Designing a minibinder against Abitram, side chain by side chain

A tyrosine on a short helix near the start of the protein Abitram offers a binder two things at once: a broad aromatic ring to lean against and a hydroxyl group for hydrogen bonding. It was part of the site addressed by a series of variants of a helical, 91-residue minibinder. All structures and binding effects here were computed, so they are plausible estimates and not measurements.

The target sequence: MTTEPKDPVADLAPEPAVPSLVDRYFTRWYKADVKGKPCEDHCILQHSNRICVITLAGSHPVLQSGKTIKSISYQISTNCSRLQNKVSGKFKRGAQFLTELAPLCKIYCSDGEEYTISSCVRGRLMEVNENILHKPSILQEKPSTEGYIAVVLPKFEESKSITEGLLTQKEYEEVVVKRLRATTAAS

The starting binder: MSKKEKLKKLYKKELKQLKKDLENSPELARFMHNTLFGIPPLPGKSDAEEVYEFQKEIFELVLETGIDQDDAYVKIQEKWKKKYAEWKKKQ

Predicted structure:
């Protein structure tokens, strides 16, 4: 199946007309329960020229109905900001290299919950989406397009191996269905 | 046919398909433009035009220099970010 599965937050789903043409240029990969955090899922859009766009999958808690984002920050620690690719506050002279678990941003929600968004793809950080800093609701409204988090470029020799720890769309659909059955059974 | 001529033929075919897809889907053009540049197109240019031109420049650099397509991507992206920055300063 080449289409993105419907998730439980269908009211927040992106426009349906884009997915078929996006799939010509991008392959969808998923990472479920990132860092062991339940339902904190990512969708990685891998372009045919090998760039990877880091996005949130529809099941992510931030994208659920009723969740309000207070702010988003690319300041990872005192000495590290993904916004300007700086180290120790000095102007950086090259793109940052990310490990798979490297944090990209922190999302602060009005209910007091914090979410750290990891890359899930090792490679050179090419860009972060500054638009979500100014209008965080874009991340919730259009998570797969205008609401993306970052763009990462894997090394050429690693392009096939970076997906070995990721789920295909079909595999991810099975994860979502399994969660729904577990939730229904517990209630 | 030489390796370069085969590659040129492949790139011409890929650019033709890209142009068609961008013309058929403004949503695709906008998404690709956003992920490449992070800012709107220059006055008088569309998302589709800039995405097409950007990809074409990458292919041309690979054909001319023989460098890896990923390295060409990085180089052309830096060139385009500079172009946008210079335009902003003149406003």
């Amino acid at each position: 199946m080449t289409t993105e599965p419907k998730d439980p937050v269908a009211d927040l789903a992106p426009e349906p007309a884009v997915p078929s043409l996006v799939d010509r240029y991008f392959t969808r990969w998923y990472k479920a329960d990132v860092k062991g955090k339940p339902c904190e899922d990512h969708c990685i859009l891998q372009h045919s020229n090998r760039i990877c766009v880091i996005t949130l999958a529809g099941s992510h808690p931030v994208l659920q109905s009723g969740k309000t984002i207070k702010s988003i920050s690319y300041q990872i620690s005192t000495n590290c900001s993904r916004l300007q690719n700086k180290v120790s506050g000095k102007f950086k002279r090259g793109a940052q290299f990310l490990t798979e678990l490297a944090p990209l941003c922190k999302i602060y929600c009005s209910d007091g919950e914090e979410y750290t968004i990891s890359s899930c793809v090792r490679g050179r950080l090419m860009e972060v989406n500054e638009n979500i800093l100014h209008k965080p609701s874009i991340l919730q409204e259009k998570p797969s397009t205008e609401g993306y988090i970052a763009v990462v470029l894997p090394k050429f020799e690693e392009s096939k191996s970076i997906t070995e720890g990721l789920l295909t769309q079909k595999e991810y659909e099975e994860v979502v269905v399994k969660r729904l059955r577990a939730t229904t059974a517990a209630s | 046919m030489s390796k370069k001529e085969k590659l040129k033929k492949l790139y011409k075919k890929e650019l033709k398909q890209l142009k068609k897809d961008l013309e058929n889907s403004p949503e695709l053009a906008r998404f690709m433009h956003n992920t490449l540049f992070g800012i709107p197109p220059l006055p008088g240019k569309s998302d589709a035009e800039e995405v097409y031109e950007f990809q074409k420049e990458i292919f041309e650099l690979v054909l001319e220099t023989g460098i890896d397509q990923d390295d060409a991507y990085v180089k052309i992206q830096e060139k385009w970010k500079k172009k946008y920055a210079e335009w902003k300063k003149k406003q």

That tyrosine, Y25, was surrounded in the starting model by binder residues L18 and D21 from helix 1 and L28 and M32 from helix 2. Binder F31 and T35 covered a largely hydrophobic patch nearby, while helix 4 met target R50 and I51. Each candidate was made by editing the current lead, meaning the best binder so far, and was compared with it.

The first candidate, E to F at position 27, was predicted to weaken binding. The glutamate, on helix 2, had no stable partner on the target, and the variant could not be placed reliably, so the contacts did not explain the loss.

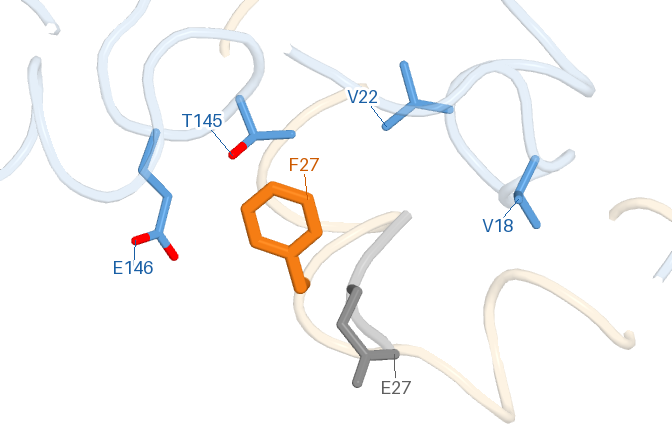
E to F at binder position 27 near target V18, V22, T145 and E146, with the old side chain gray, the new one orange and target residues blue. In every panel, a dashed line is a polar contact in that particular model; a bond that most other predictions lack is treated as absent in the text.

Pairing D to V at position 21 with F to H at position 37 also weakened predicted binding. Binder D21 had formed a salt bridge with target R24 and a hydrogen bond to Y25, whereas F37 on helix 2 only grazed target E127. Valine can make neither polar bond, which was a plausible cause, but the variant's placement was uncertain and the edits were not separated.

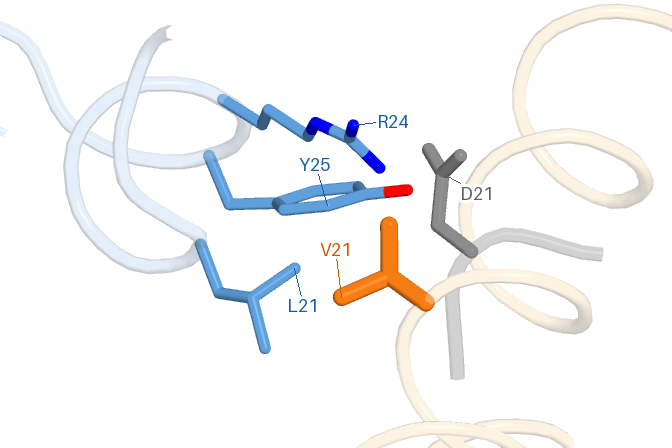
D to V at position 21, with target L21, R24 and Y25.

D to Q at position 71 was predicted to strengthen binding greatly, and this candidate became the current lead. The aspartate on helix 4 had made no lasting contact, and the glutamine merely brushed target F156. Elsewhere, binder Y73 gained contact with target L153, while binder R30 lost its salt bridge to E146. Removing a negative charge may have helped helix 4 settle beside hydrophobic residues, though such modest contact changes did not fully explain the effect.

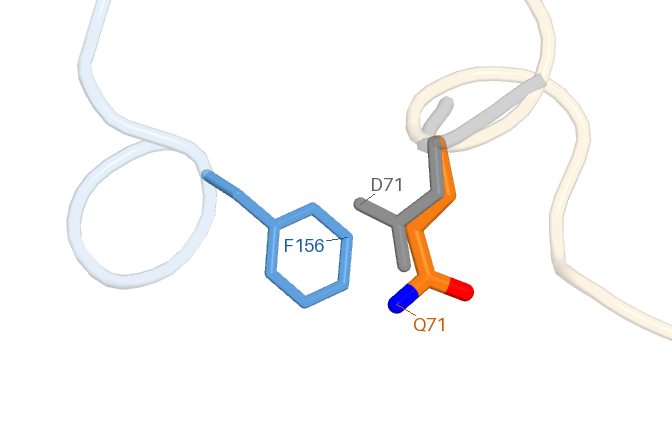
D to Q at position 71 beside target F156, with the old binder overlaid on the new pose.

With D to A at position 21 and N to T at position 34, predicted binding weakened sharply. In the current lead, D21 bonded to target R24 and Y25, and N34 on helix 2 rested against target Y148. The variant had no dependable bound arrangement. Alanine, like valine, lacks the carboxylate, so suspicion again fell on position 21, although the other edit could have contributed.

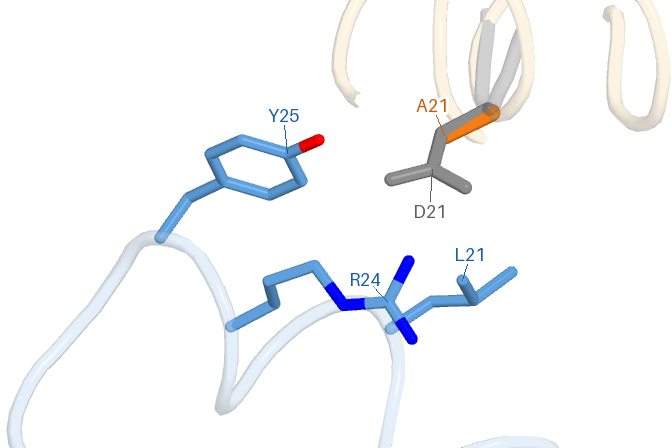
D to A at position 21 with target L21, R24 and Y25, the variant overlaid on the earlier design's pose.

The next candidate combined Y to F at position 73 with W to E at position 87 and was predicted to weaken binding. Both sat on helix 4. Without its hydroxyl, the ring at 73 still met target N49 and I51 but no longer reached L153. A new hydrogen bond from binder Q55 to N49 and a salt bridge from binder D70 to R50 did not compensate. Position 87 had no consistent target contact in either form, but losing a tryptophan might have affected the binder's own fold.

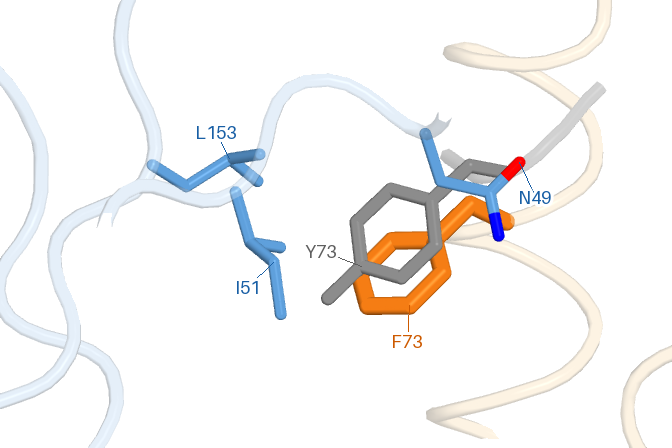
Y to F at position 73, with target N49, I51 and L153.

Together, D to Y at position 47 and D to Q at position 70 strengthened predicted binding by a wide margin, and both were carried forward. Position 47, on helix 3, engaged the target neither before nor after. On helix 4, D70 had lain against target R50 and F156. Glutamine kept those contacts, reached L153, and hydrogen bonded to S159 and the backbone of P154. Its longer side chain ends in an amide that can donate hydrogen bonds, making it the likelier contributor, though it was not tested alone. Farther away, binder L18 gained a backbone hydrogen bond with target Y25, and binder E27 engaged K142 and T145.

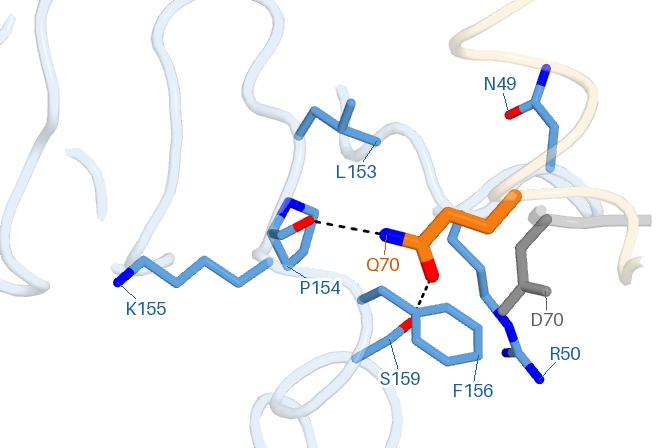
D to Q at position 70, with target residues including R50, L153, P154, F156 and S159.

A large predicted weakening followed from Q to R at position 17. The glutamine on helix 1 had rested against target R24, and arginine did too, but it brought positive charge next to positive charge. Binder L18 and D21 lost their hydrogen bonds with Y25, and new contacts from binder E14 to R24 and Y25 did not offset this. Repulsion probably disturbed this end of the interface.

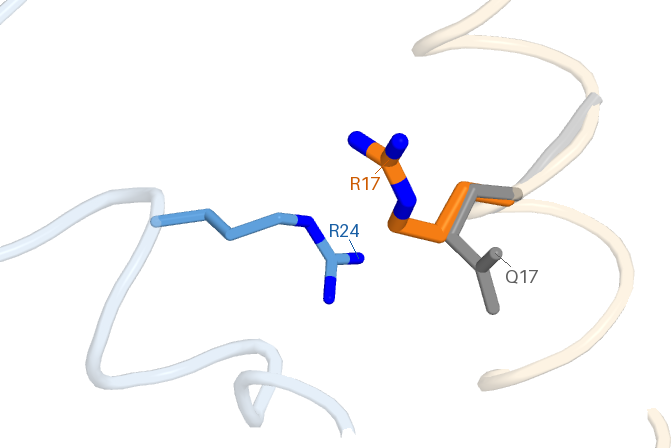
Q to R at position 17 beside target R24, with the old binder overlaid on the new pose.

F to I at position 37, made alongside Q to S at position 55, was predicted to strengthen binding, and the pair joined the current lead. Position 37 traded a glancing contact with target E127 for one with R93, and position 55 on helix 3 gave up its faint touch on H47. The gains came elsewhere: binder F31 reached target V22, L36 met H47, and Q69 hydrogen bonded to N49. Either smaller side chain may have made room for a closer fit.

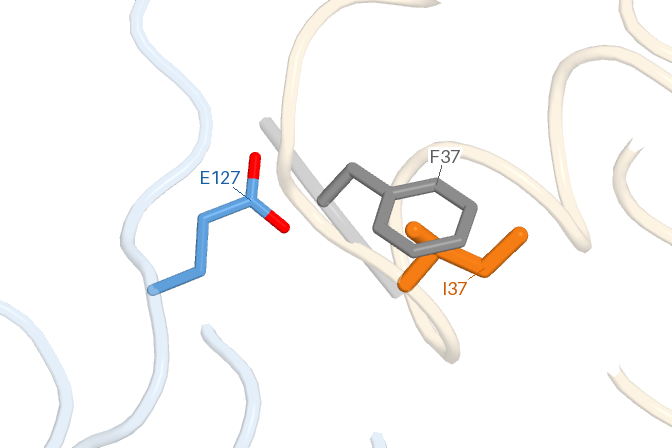
F to I at position 37, with target E127.

Predicted binding was essentially unchanged by L to K at position 10 plus T to V at position 35. Position 10 on helix 1 had no regular target partner either way. Valine at 35 kept threonine's contacts with target V53, Y148 and V151 and added F26, while binder F31 lost contact with L45. Neither edit was kept.

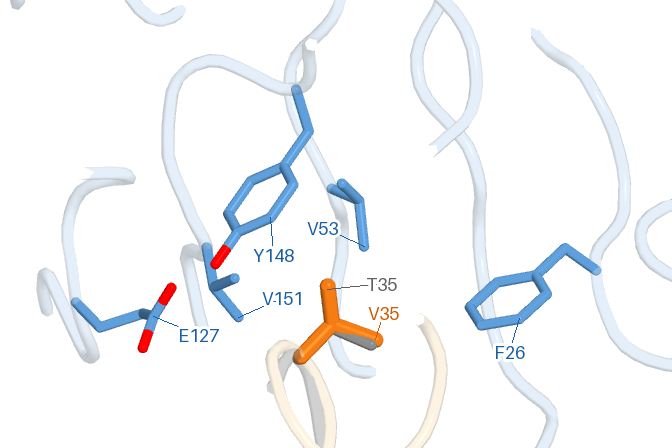
T to V at position 35, with target F26, V53, Y148 and V151.

On its own, T to V at position 35 likewise left predicted binding about the same. Valine swaps threonine's hydroxyl for a methyl group, and it again added target F26 to the existing contacts. This patch seemed to accept either small, branched side chain.

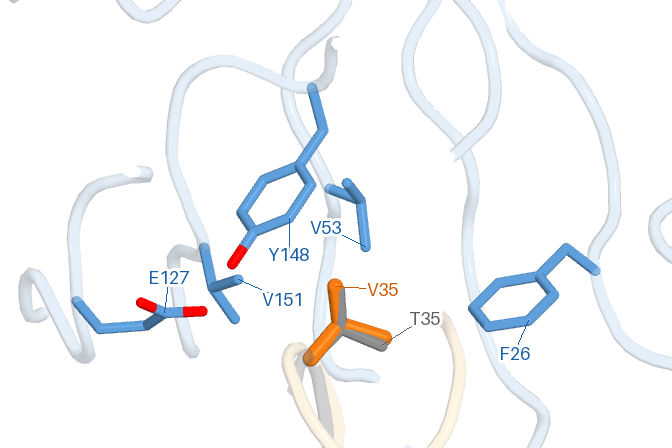
T to V at position 35 among target F26, V53, E127, Y148 and V151.

K to W at position 81 made no appreciable difference to predicted binding. The lysine on helix 4 had skimmed target K92 and R93, and the tryptophan only skimmed V87, while binder Q70 lost contact with N49. A large ring apparently found little to bury itself against at this edge.

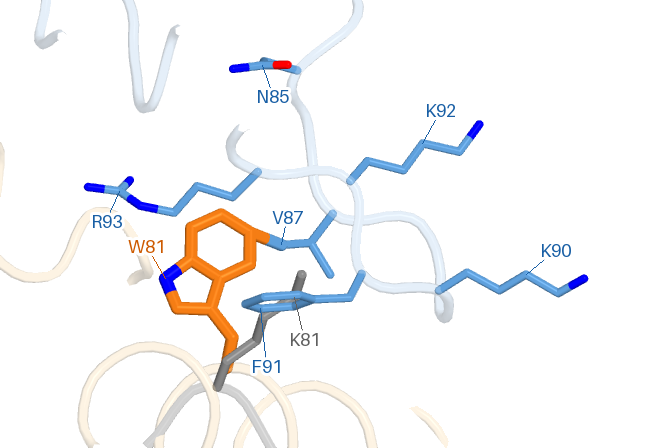
K to W at position 81, with target residues including V87, K92 and R93.

A candidate carrying Y to F at position 73 and Q to R at position 77 came out level in predicted binding. Phenylalanine again lost target L153, and binder Q70 slipped from N49. One turn along helix 4, where Q77 had only grazed target R93, arginine lay against M126 and formed a salt bridge with E127, which binder K81 also bridged. Gains and losses may have cancelled, and the current lead stayed.

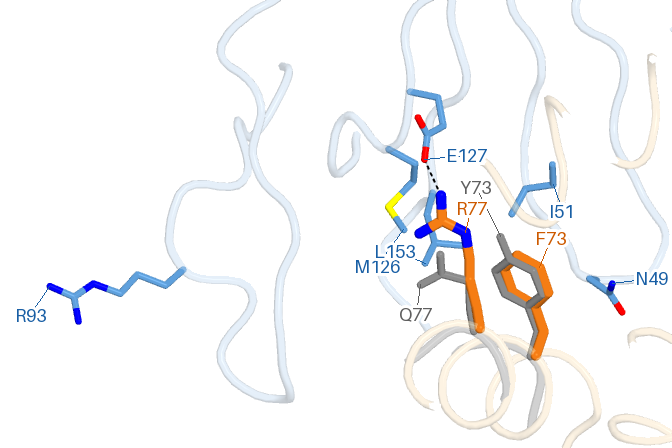
Y to F at position 73 and Q to R at position 77, with target N49, I51, R93, M126, E127 and L153.

Y to R at position 73 was predicted to weaken binding. Arginine still touched target N49 and I51, but it lost L153 and placed its positive charge near R93. Binder Q69 also lost its hydrogen bond to N49. Repulsion and the missing aromatic ring were both plausible causes.

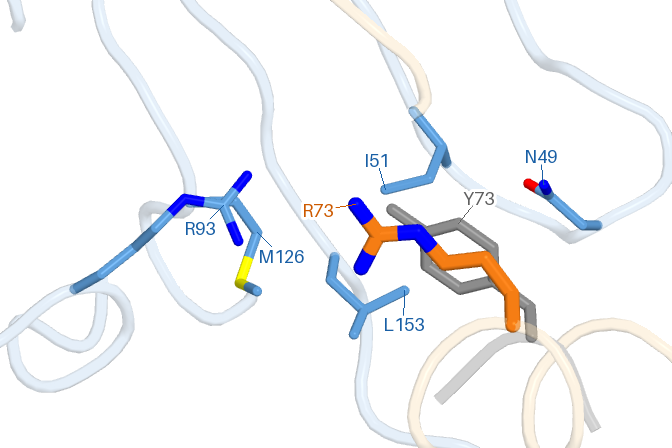
Y to R at position 73, with target N49, I51, R93 and L153.

Combining T to V at position 35 with Q to Y at position 77 neither strengthened nor weakened predicted binding noticeably. Valine added target F26 as before, and tyrosine settled against R93 and M126, where glutamine had hardly reached the target. Binder F31 lost L45, however, and the added packing brought no net benefit.

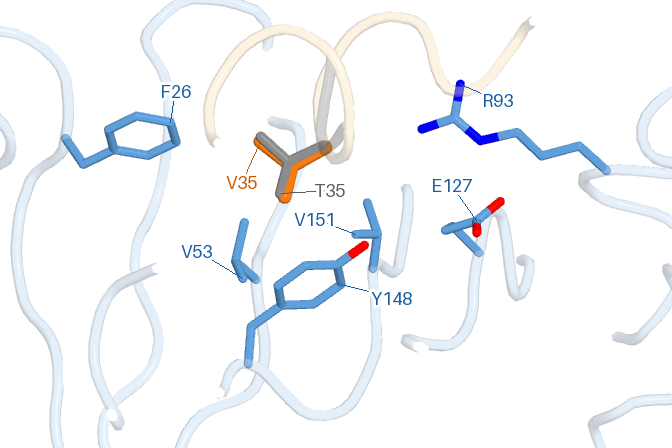
T to V at position 35, with target residues including F26, V53, R93 and Y148.

T to V at position 35 together with Q to E at position 71 also held predicted binding roughly steady. Valine made its familiar contacts, glutamate gave up the glutamine's contact with target F156, and binder Q70 lost N49. Since a negative charge was tolerated here, charge alone seemed unlikely to explain the earlier gain from replacing D71. Side chain length, or aspartate's poorer fit in helices, may have mattered more.

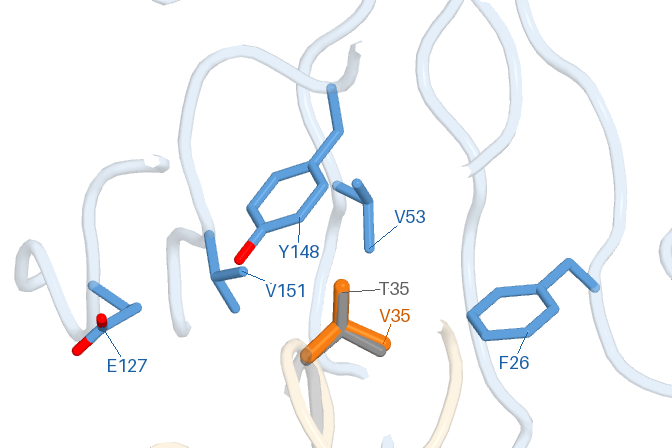
T to V at position 35, shown against target F26, V53, Y148 and V151.

The best design overall carried five edits: F to I at position 37, D to Y at position 47, Q to S at position 55, and D to Q at positions 70 and 71. It was predicted to bind far more strongly than the start, with a confidently modelled interface.

Its sequence: MSKKEKLKKLYKKELKQLKKDLENSPELARFMHNTLIGIPPLPGKSYAEEVYEFSKEIFELVLETGIDQQQAYVKIQEKWKKKYAEWKKKQ

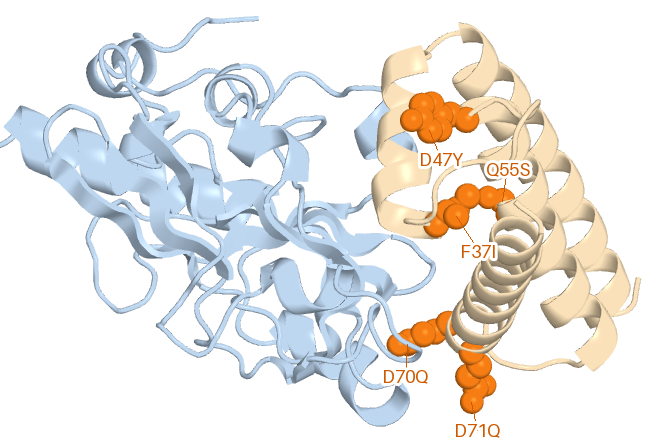
The whole final complex, with the target pale blue, the binder pale orange and side chains that differ from the start as orange spheres.

The predictions favored a binder that surrounded target Y25 with hydrophobic side chains at positions 18, 28 and 32, with an aspartate at 21 bonding to R24 and Y25 and a neutral glutamine at 17. In the middle, binder F31 and a small branched residue at 35, threonine or valine, covered the patch around target V53 and Y148. On helix 4, they favored glutamine at 70 for hydrogen bonds to target P154 and S159, glutamine or possibly glutamate over aspartate at 71, and tyrosine at 73 against I51 and L153. Extra bulk at 77 or 81 offered no clear gain. The predictions argued against phenylalanine at 27, probably against removing the carboxylate at 21, and against arginine at 17 or 73, where it faced the target's own R24 or R93.